A tryptophan sits just ahead of the two active-site cysteines of thioredoxin, a small redox protein, and offers a broad ring for a binder to rest against. Here thioredoxin is the target and a nanobody is the binder. All structures and binding effects are computed, not measured, so they may be mistaken.

Target sequence: MSEIILTEDNFDNEVLQSDVPVLVDFWAPWCGPCRVQGPIIEELAKDMAGKPAKIGKLNVDEHNAISTKYDILSIPTLGIFKGGQMVEQFVGVQAKDKLQAALEKHA

Starting nanobody: QVQLVETGGGLVQAGGSLRLSCAASGSISSIYNMGWFRQAPGKEREFVATIRWGDGDTYYADSVKGRFTISRDNGKNMVYLQMHSLKPEDTAIYYCAAYVLRYDLGLYLEIYWGQGTQVTVSS

Computed backbone of the complex, before any changes:
Amino acid sequence: MSEIILTEDNFDNEVLQSDVPVLVDFWAPWCGPCRVQGPIIEELAKDMAGKPAKIGKLNVDEHNAISTKYDILSIPTLGIFKGGQMVEQFVGVQAKDKLQAALEKHA
Amino acid sequence: QVQLVETGGGLVQAGGSLRLSCAASGSISSIYNMGWFRQAPGKEREFVATIRWGDGDTYYADSVKGRFTISRDNGKNMVYLQMHSLKPEDTAIYYCAAYVLRYDLGLYLEIYWGQGTQVTVSS
């Protein structure tokens, strides 16, 4: 599966209305730590192919309204969404296995 | 903790120039980037520019490229936004941001904000 490019226009449909858990990577292109996280999320997306989960990324520069709504004060931040709410939040670069376990926990 | 104080805002006529300054104090040795955001009346806060503290690498929003220049003075812990060719749509509160590198929860940038300074561009 590919990562979903999240925007203000599609966030509700792709994330809040999802019937499976969604991992959202809140990031910025100039952010060094975010560049470390990126390849890990790409590998996770491949490993989760065919499983009941979605993986997306949201550029906080381009969509600051969404990052403000969820009080994102650090990047990268990885949010797990289920049932229209953020149910878990991880600040900083996270290991693939930890994020996979978090997605499976909320499946 | 990092404290940020913006100065240099004010009223200017369209086509004019302003220079904003932001002074950083406190635990500043771990600053990774500094930057500027702005919030126009009735709009969401938007990115303007950022500068990497170590090497001076810059990144700009498309709406300000060629008109605004971000710069730094590491010796004074200052970041500047030089604004030229100002337009009424540049009217906003301009916020300084500092991004501090942290390791305690994994690798991340923690974001600190200034109080903001008003820029008003009259036609």
């Amino acid at each position: 599966m590919s990562e979903i490019i999240l925007t203000e226009d599609n966030f509700d449909n792709e994330v809040l209305q999802s019937d499976v858990p969604v991992l959202v990577d809140f990031w910025a292109p100039w952010c060094g730590p975010c560049r470390v996280q990126g390849p890990i999320i790409e590998e996770l997306a491949k490993d989760m192919a065919g499983k009941p989960a979605k993986i997306g990324k949201l550029n906080v520069d381009e969509h600051n309204a969404i990052s403000t709504k969820y009080d994102i004060l650090s990047i990268p931040t990885l949010g797990i969404f289920k049932g229209g709410q953020m149910v878990e939040q991880f600040v900083g670069v996270q290991a693939k296995d930890k994020l996979q376990a978090a997605l499976e926990k909320h499946a | 903790q990092v404290q940020l104080v913006e100065t240099g805002g004010g009223l200017v006529q369209a086509g004019g120039s302003l220079r904003l300054s932001c002074a950083a104090s406190g635990s500043i040795s771990s600053i990774y980037n500094m930057g500027w955001f702005r919030q126009a009346p009735g709009k969401e806060r938007e990115f303007v520019a950022t500068i990497r503290w170590g090497d001076g690498d810059t990144y700009y929003a498309d709406s300000v490229k060629g008109r605004f220049t971000i710069s730094r003075d590491n010796g004074k812990n200052m970041v500047y936004l030089q604004m030229h060719s100002l337009k009424p749509e540049d009217t906003a509160i301009y916020y300084c941001a500092a991004y501090v590198l942290r390791y305690d929860l994994g690798l991340y940038l923690e974001i600190y904000w200034g109080q903001g300074t008003q820029v008003t561009v009259s036609s």

Numbering runs sequentially along each chain and follows no antibody scheme. Target residues are labelled as such, and the rest belong to the binder. At the start, all three CDR loops meet target W30, CDR3 makes backbone hydrogen bonds with target L73, I75 and V93, and the framework touches target D61 and A65. Each design adds one mutation to the current lead, initially this nanobody.

## Design 1: E110H

Problem: E110 in CDR3 only grazes target L73 and S74. What does histidine do here?

Solution: The design ranks about level with the current lead, which stays. H110 rests against target L73 and hydrogen-bonds to its backbone and to target S74. These added contacts bring no clear benefit, and they do not reveal why.

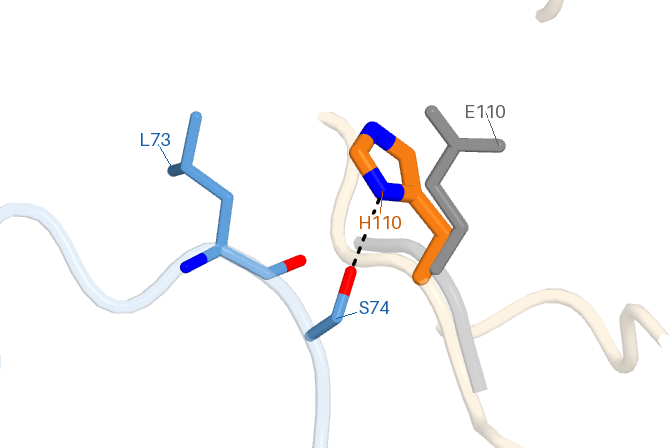
E110H beside target L73 and S74, with the old side chain gray, the new one orange and target residues blue. These views use one predicted model apiece and draw its polar contacts as dashes; a bond that most other predictions lack is treated as absent in the text.

## Design 2: G106W

Problem: G106 in CDR3 lightly brushes target G92 and V93. How does tryptophan fare in its place?

Solution: Predicted binding is weaker, and the mutation is dropped. The binder has no reliable placement, so the cause is uncertain. The ring may be too bulky, or the loop may need glycine's flexibility.

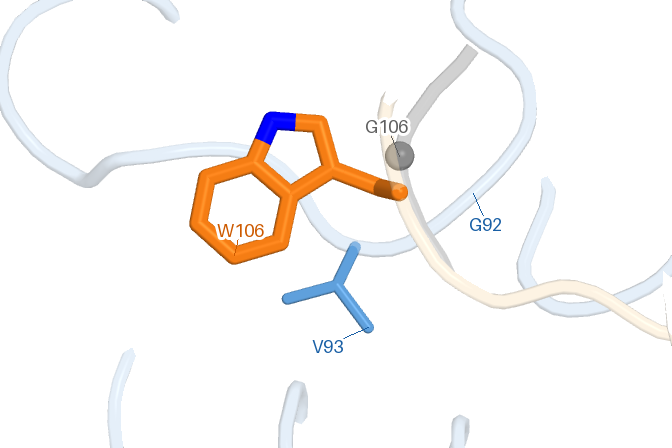
G106W with target G92 and V93.

## Design 3: L107P

Problem: L107 in CDR3 lies against target P33 and V93 and shares a backbone hydrogen bond with the latter. What follows from proline?

Solution: This design ranks better and becomes the current lead. P107 keeps target P33 but gives up target V93, while the side chains of L109 and I111 gain contact with target I75 and S74, respectively. Proline restricts the backbone, which may seat the rest of the loop more snugly.

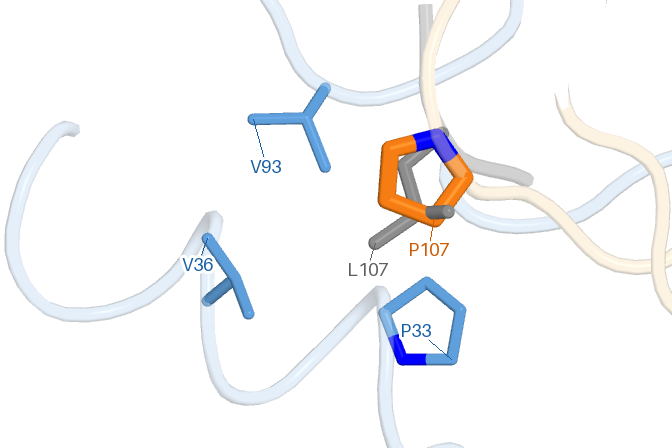
L107P with target P33, V36 and V93.

## Design 4: L109V

Problem: L109 in CDR3 nestles against target W30, C31, P33 and I75, with a backbone hydrogen bond to the last. How does valine compare?

Solution: The mutation is predicted to diminish binding, so leucine stays. V109 keeps the hydrogen bond, but its side chain reaches only target W30, and I111 loses target S74. Valine is probably too short to fill this largely nonpolar spot.

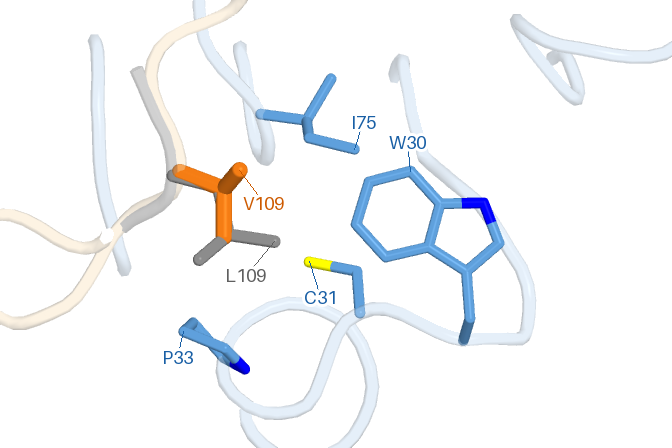
L109V with target W30, C31, P33 and I75.

## Design 5: L109G

Problem: Glycine removes the side chain that L109 sets among target W30, C31, P33 and I75. What is the effect?

Solution: The design ranks far worse and is discarded. No dependable binding arrangement emerges. Glycine can still make backbone hydrogen bonds, so the likely costs are lost nonpolar contact and a looser loop.

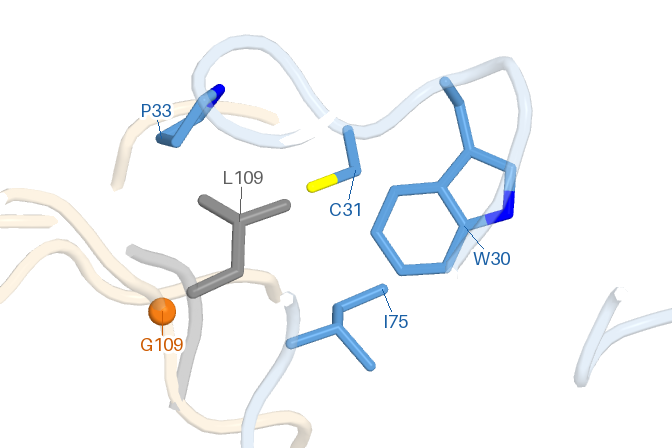
L109G with target W30, C31, P33 and I75.

## Design 6: Y108V

Problem: Y108 in CDR3 lies across target S74, V91 and G92. What happens with valine?

Solution: Predicted binding is much weaker, and tyrosine remains. The binder's position becomes uncertain. A small branched side chain probably cannot cover the surface that the flat ring spans.

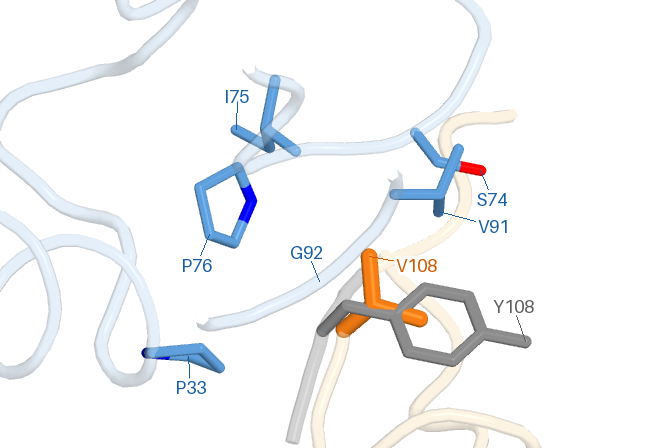
Y108V with target S74, V91, G92 and neighbors.

## Design 7: Y59R

Problem: In the current lead, Y59 in CDR2 makes only glancing contact with target W30. What does arginine change?

Solution: The mutation is predicted to boost binding greatly, and this design becomes the current lead. R59 forms a salt bridge with target D61, although L109 loses touch with target P33. Trading a marginal contact for a pairing of opposite charges probably explains the gain.

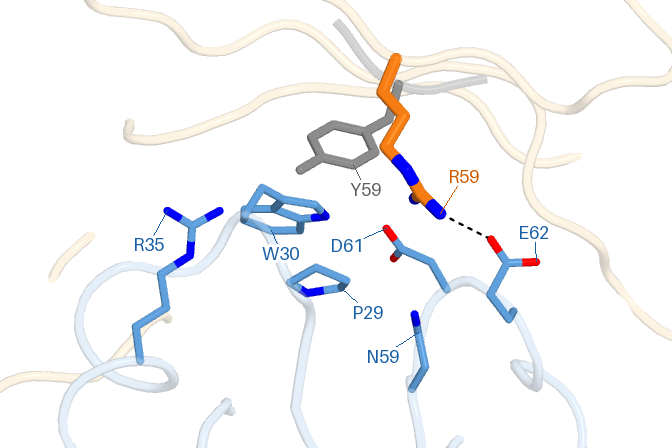
Y59R with target W30, D61 and neighbors.

## Design 8: L109K

Problem: L109 now touches target W30, C31 and I75 and keeps its backbone bond to the last. How does lysine fare?

Solution: It ranks far worse and is not kept. The complex cannot be modelled with confidence. Lysine has the reach, but burying its charge among nonpolar groups is likely to be costly.

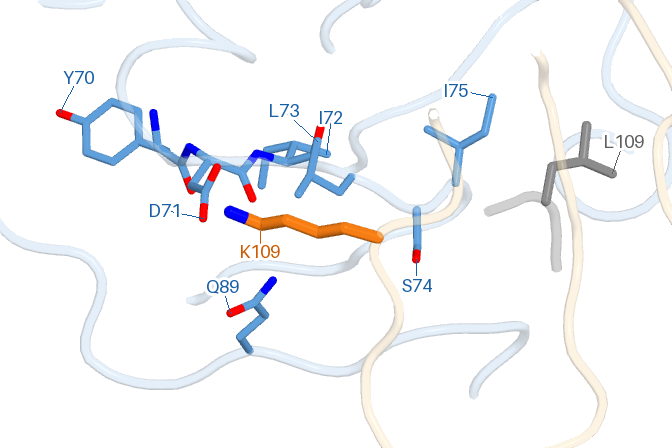
L109K laid onto the earlier design's pose, with target L73, S74, I75 and neighbors.

## Design 9: N33I

Problem: N33 in CDR1 sits against target W30. What comes of nonpolar isoleucine here?

Solution: Predicted binding falls sharply, so asparagine stays. I33 still meets target W30, but Y32 loses its hydrogen bond to the backbone of target G32, and the I111 side chain leaves target S74 and I75. Isoleucine's branched shape may shift the neighboring loops.

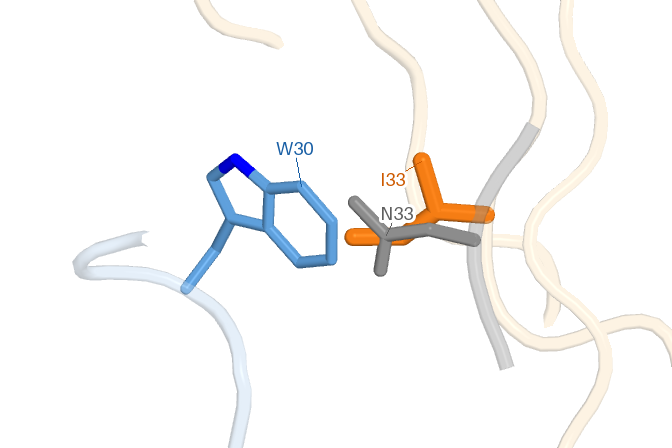
N33I with target W30.

## Design 10: Y108G

Problem: Glycine takes away the ring that Y108 lays over target S74, V91 and G92. How does the design respond?

Solution: It ranks far below the current lead and is set aside. G108 merely skims target P33, I75 and P76. P107 trades target P33 for contact and a backbone bond with target V93, and L109 gains a backbone hydrogen bond to target S74. The loop seems to rearrange without making up for the ring.

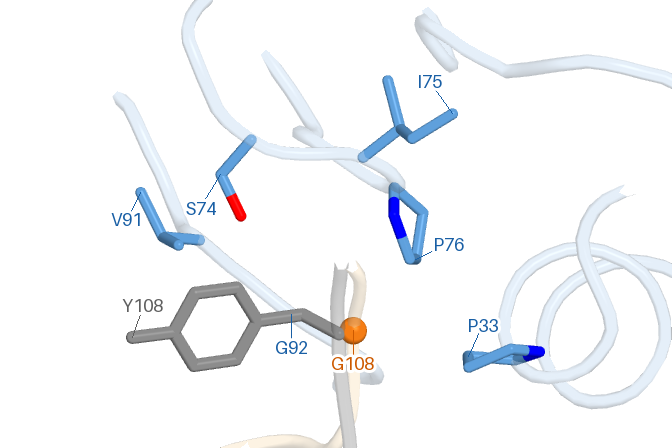
Y108G with target P33, I75, P76 and neighbors.

## Design 11: Y108I

Problem: Isoleucine is sizeable but not aromatic. How does it compare with Y108 against target S74, V91 and G92?

Solution: Predicted binding is far weaker, and the current lead stands. I108 touches only target V91, which L105 loses. The I111 side chain leaves target S74 and I75, and R52 comes close to the like-charged target R35. Nonpolar bulk alone apparently cannot replace a flat ring.

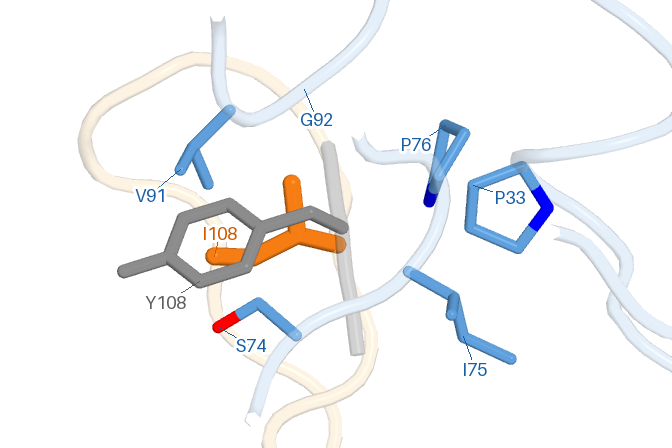
Y108I with target S74, V91, G92 and neighbors.

## Design 12: Y32E

Problem: Y32 in CDR1 leans on target W30 and hydrogen-bonds to the backbone of target G32. What does glutamate do?

Solution: The design ranks worse and goes no further. E32 makes no lasting target contact, while Y108 loses target G92 and I111 loses target I75. Glutamate has no ring to lay against tryptophan and, when charged, cannot donate a hydrogen bond, which may explain the drop.

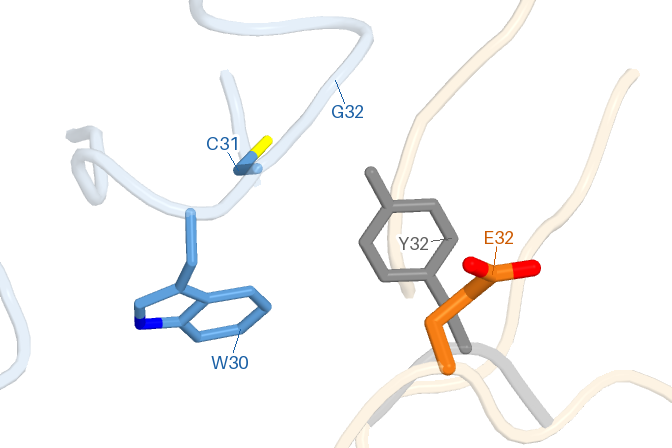
Y32E with target W30, C31 and G32.

## Design 13: L109Q

Problem: Glutamine is polar, uncharged and near leucine in size. What happens when it replaces L109 beside target W30, C31 and I75?

Solution: Predicted binding weakens, and leucine is retained. Q109 keeps target C31 and I75, backbone bond included, and hydrogen-bonds to the backbone of target W30. That tryptophan gains T50, R52 and D57 as partners but loses Y99. Y32 also loses its bond to target G32, and Y108 leaves target G92. The amide appears to be accommodated only by disturbing its surroundings.

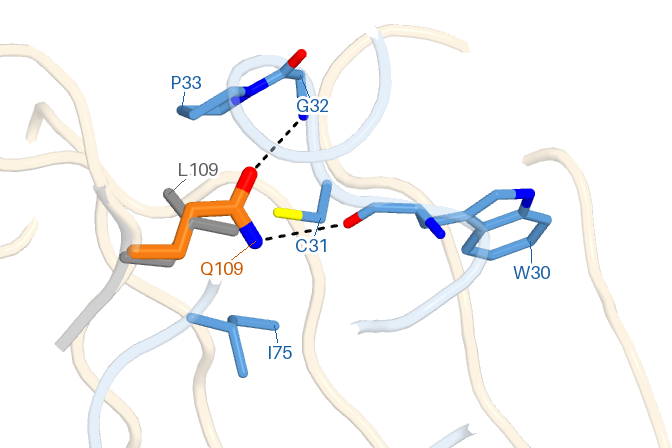
L109Q with target W30, C31, I75 and neighbors.

## Design 14: Y108W

Problem: Tryptophan brings a larger ring system to the place where Y108 covers target S74, V91 and G92. Which way does the ranking go?

Solution: The design ranks worse, though by less than the other replacements here, and is dropped. W108 touches the same target residues, but L105 loses target V91. An aromatic ring seems to suit this surface, while the larger one may crowd its neighbor.

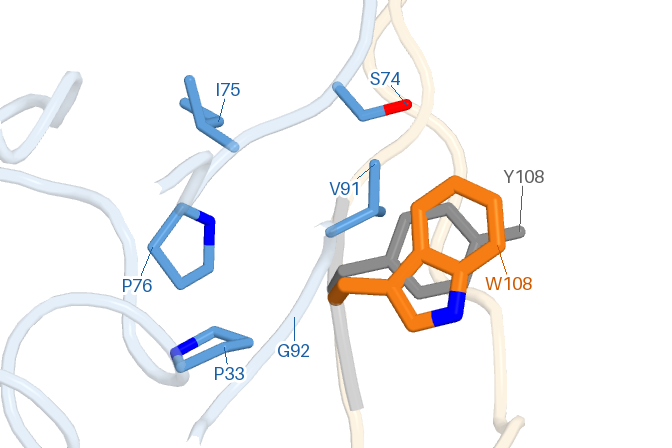
Y108W with target S74, V91, G92 and neighbors.

## Design 15: I111A

Problem: I111 in CDR3 contacts target L73, S74 and I75 and shares a backbone hydrogen bond with target L73. What is the effect of alanine?

Solution: The mutation is predicted to diminish binding greatly and is not carried forward. A111 keeps only the backbone bond. In the framework, F37 loses target D61 and R45 loses its hydrogen bond to target T68, while R52 in CDR2 nears the positive target R35. The isoleucine side chain may help set the angle of the whole binder.

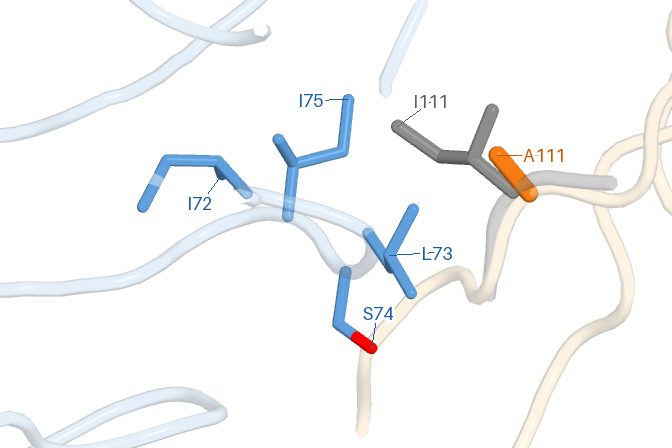
I111A with target I72, L73, S74 and I75.

## Design 16: I111L

Problem: Leucine matches isoleucine in size but branches differently. How does it fare where I111 meets target L73, S74 and I75?

Solution: It ranks worse, so isoleucine stays. L111 keeps its contact and backbone bond with target L73 but misses target S74 and I75. Y99 gains target I75, and Y108 loses target G92. Shape seems to matter here as well as size.

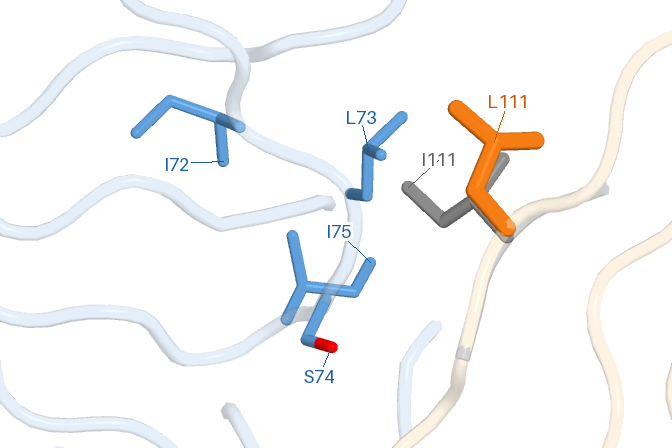
I111L with target I72, L73, S74 and I75.

## Design 17: Y99L

Problem: Y99 in CDR3 rests against target W30. What follows from leucine?

Solution: Predicted binding is much weaker, and the mutation is discarded. No trustworthy placement is found for the binder. Tyrosine's ring may support both the target tryptophan and the shape of CDR3, though the contacts cannot settle this.

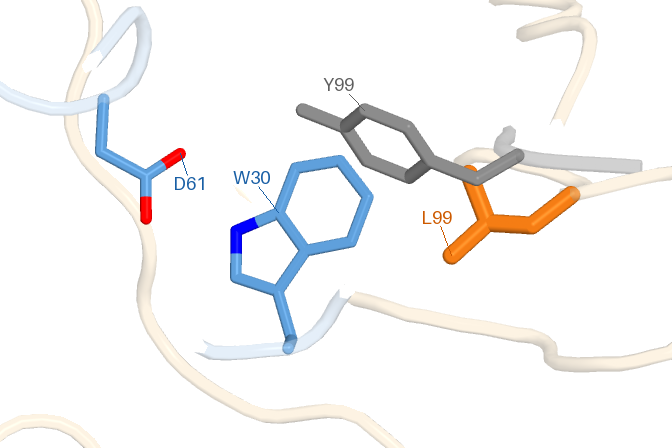
Y99L with target W30 and D61.

## What the target wants

The best design carries L107P and Y59R. It ranks far better than the start, and its interface is predicted with confidence.

Final nanobody: QVQLVETGGGLVQAGGSLRLSCAASGSISSIYNMGWFRQAPGKEREFVATIRWGDGDTRYADSVKGRFTISRDNGKNMVYLQMHSLKPEDTAIYYCAAYVLRYDLGPYLEIYWGQGTQVTVSS

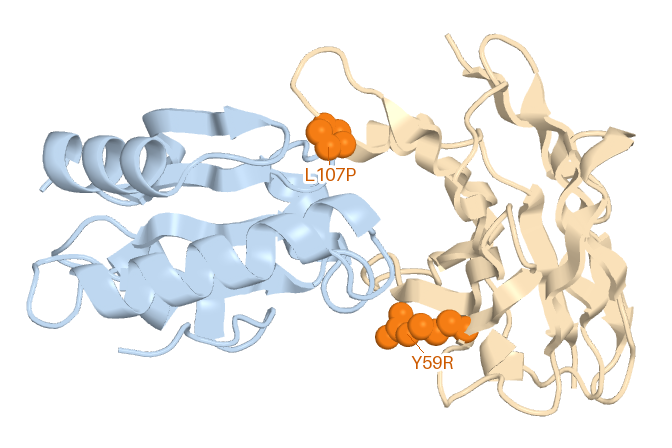
The whole final complex, with the target pale blue, the binder pale orange and the side chains that differ from the start as orange spheres.

The predictions favor surrounding target W30 with tyrosines at binder positions 32 and 99, asparagine at 33 and leucine at 109. Along CDR3, they favor glycine at 106, proline at 107 against target P33, tyrosine at 108 across target S74, V91 and G92, and isoleucine at 111. The backbones of L109 and I111 bond to target I75 and L73, but their side chains also need to fit closely. Arginine at 59, paired with target D61, gives the largest predicted gain. Framework residues F37, E44, R45 and F47 extend the interface over target D61, N64, A65 and T68, though none is mutated here.

The predictions argue against shrinking the side chains at 108, 109 or 111, placing a polar or charged group at 109, replacing the rings at 32 or 99, and putting isoleucine at 33 or tryptophan at 106 or 108. As position 110 shows, extra hydrogen bonds alone need not strengthen predicted binding.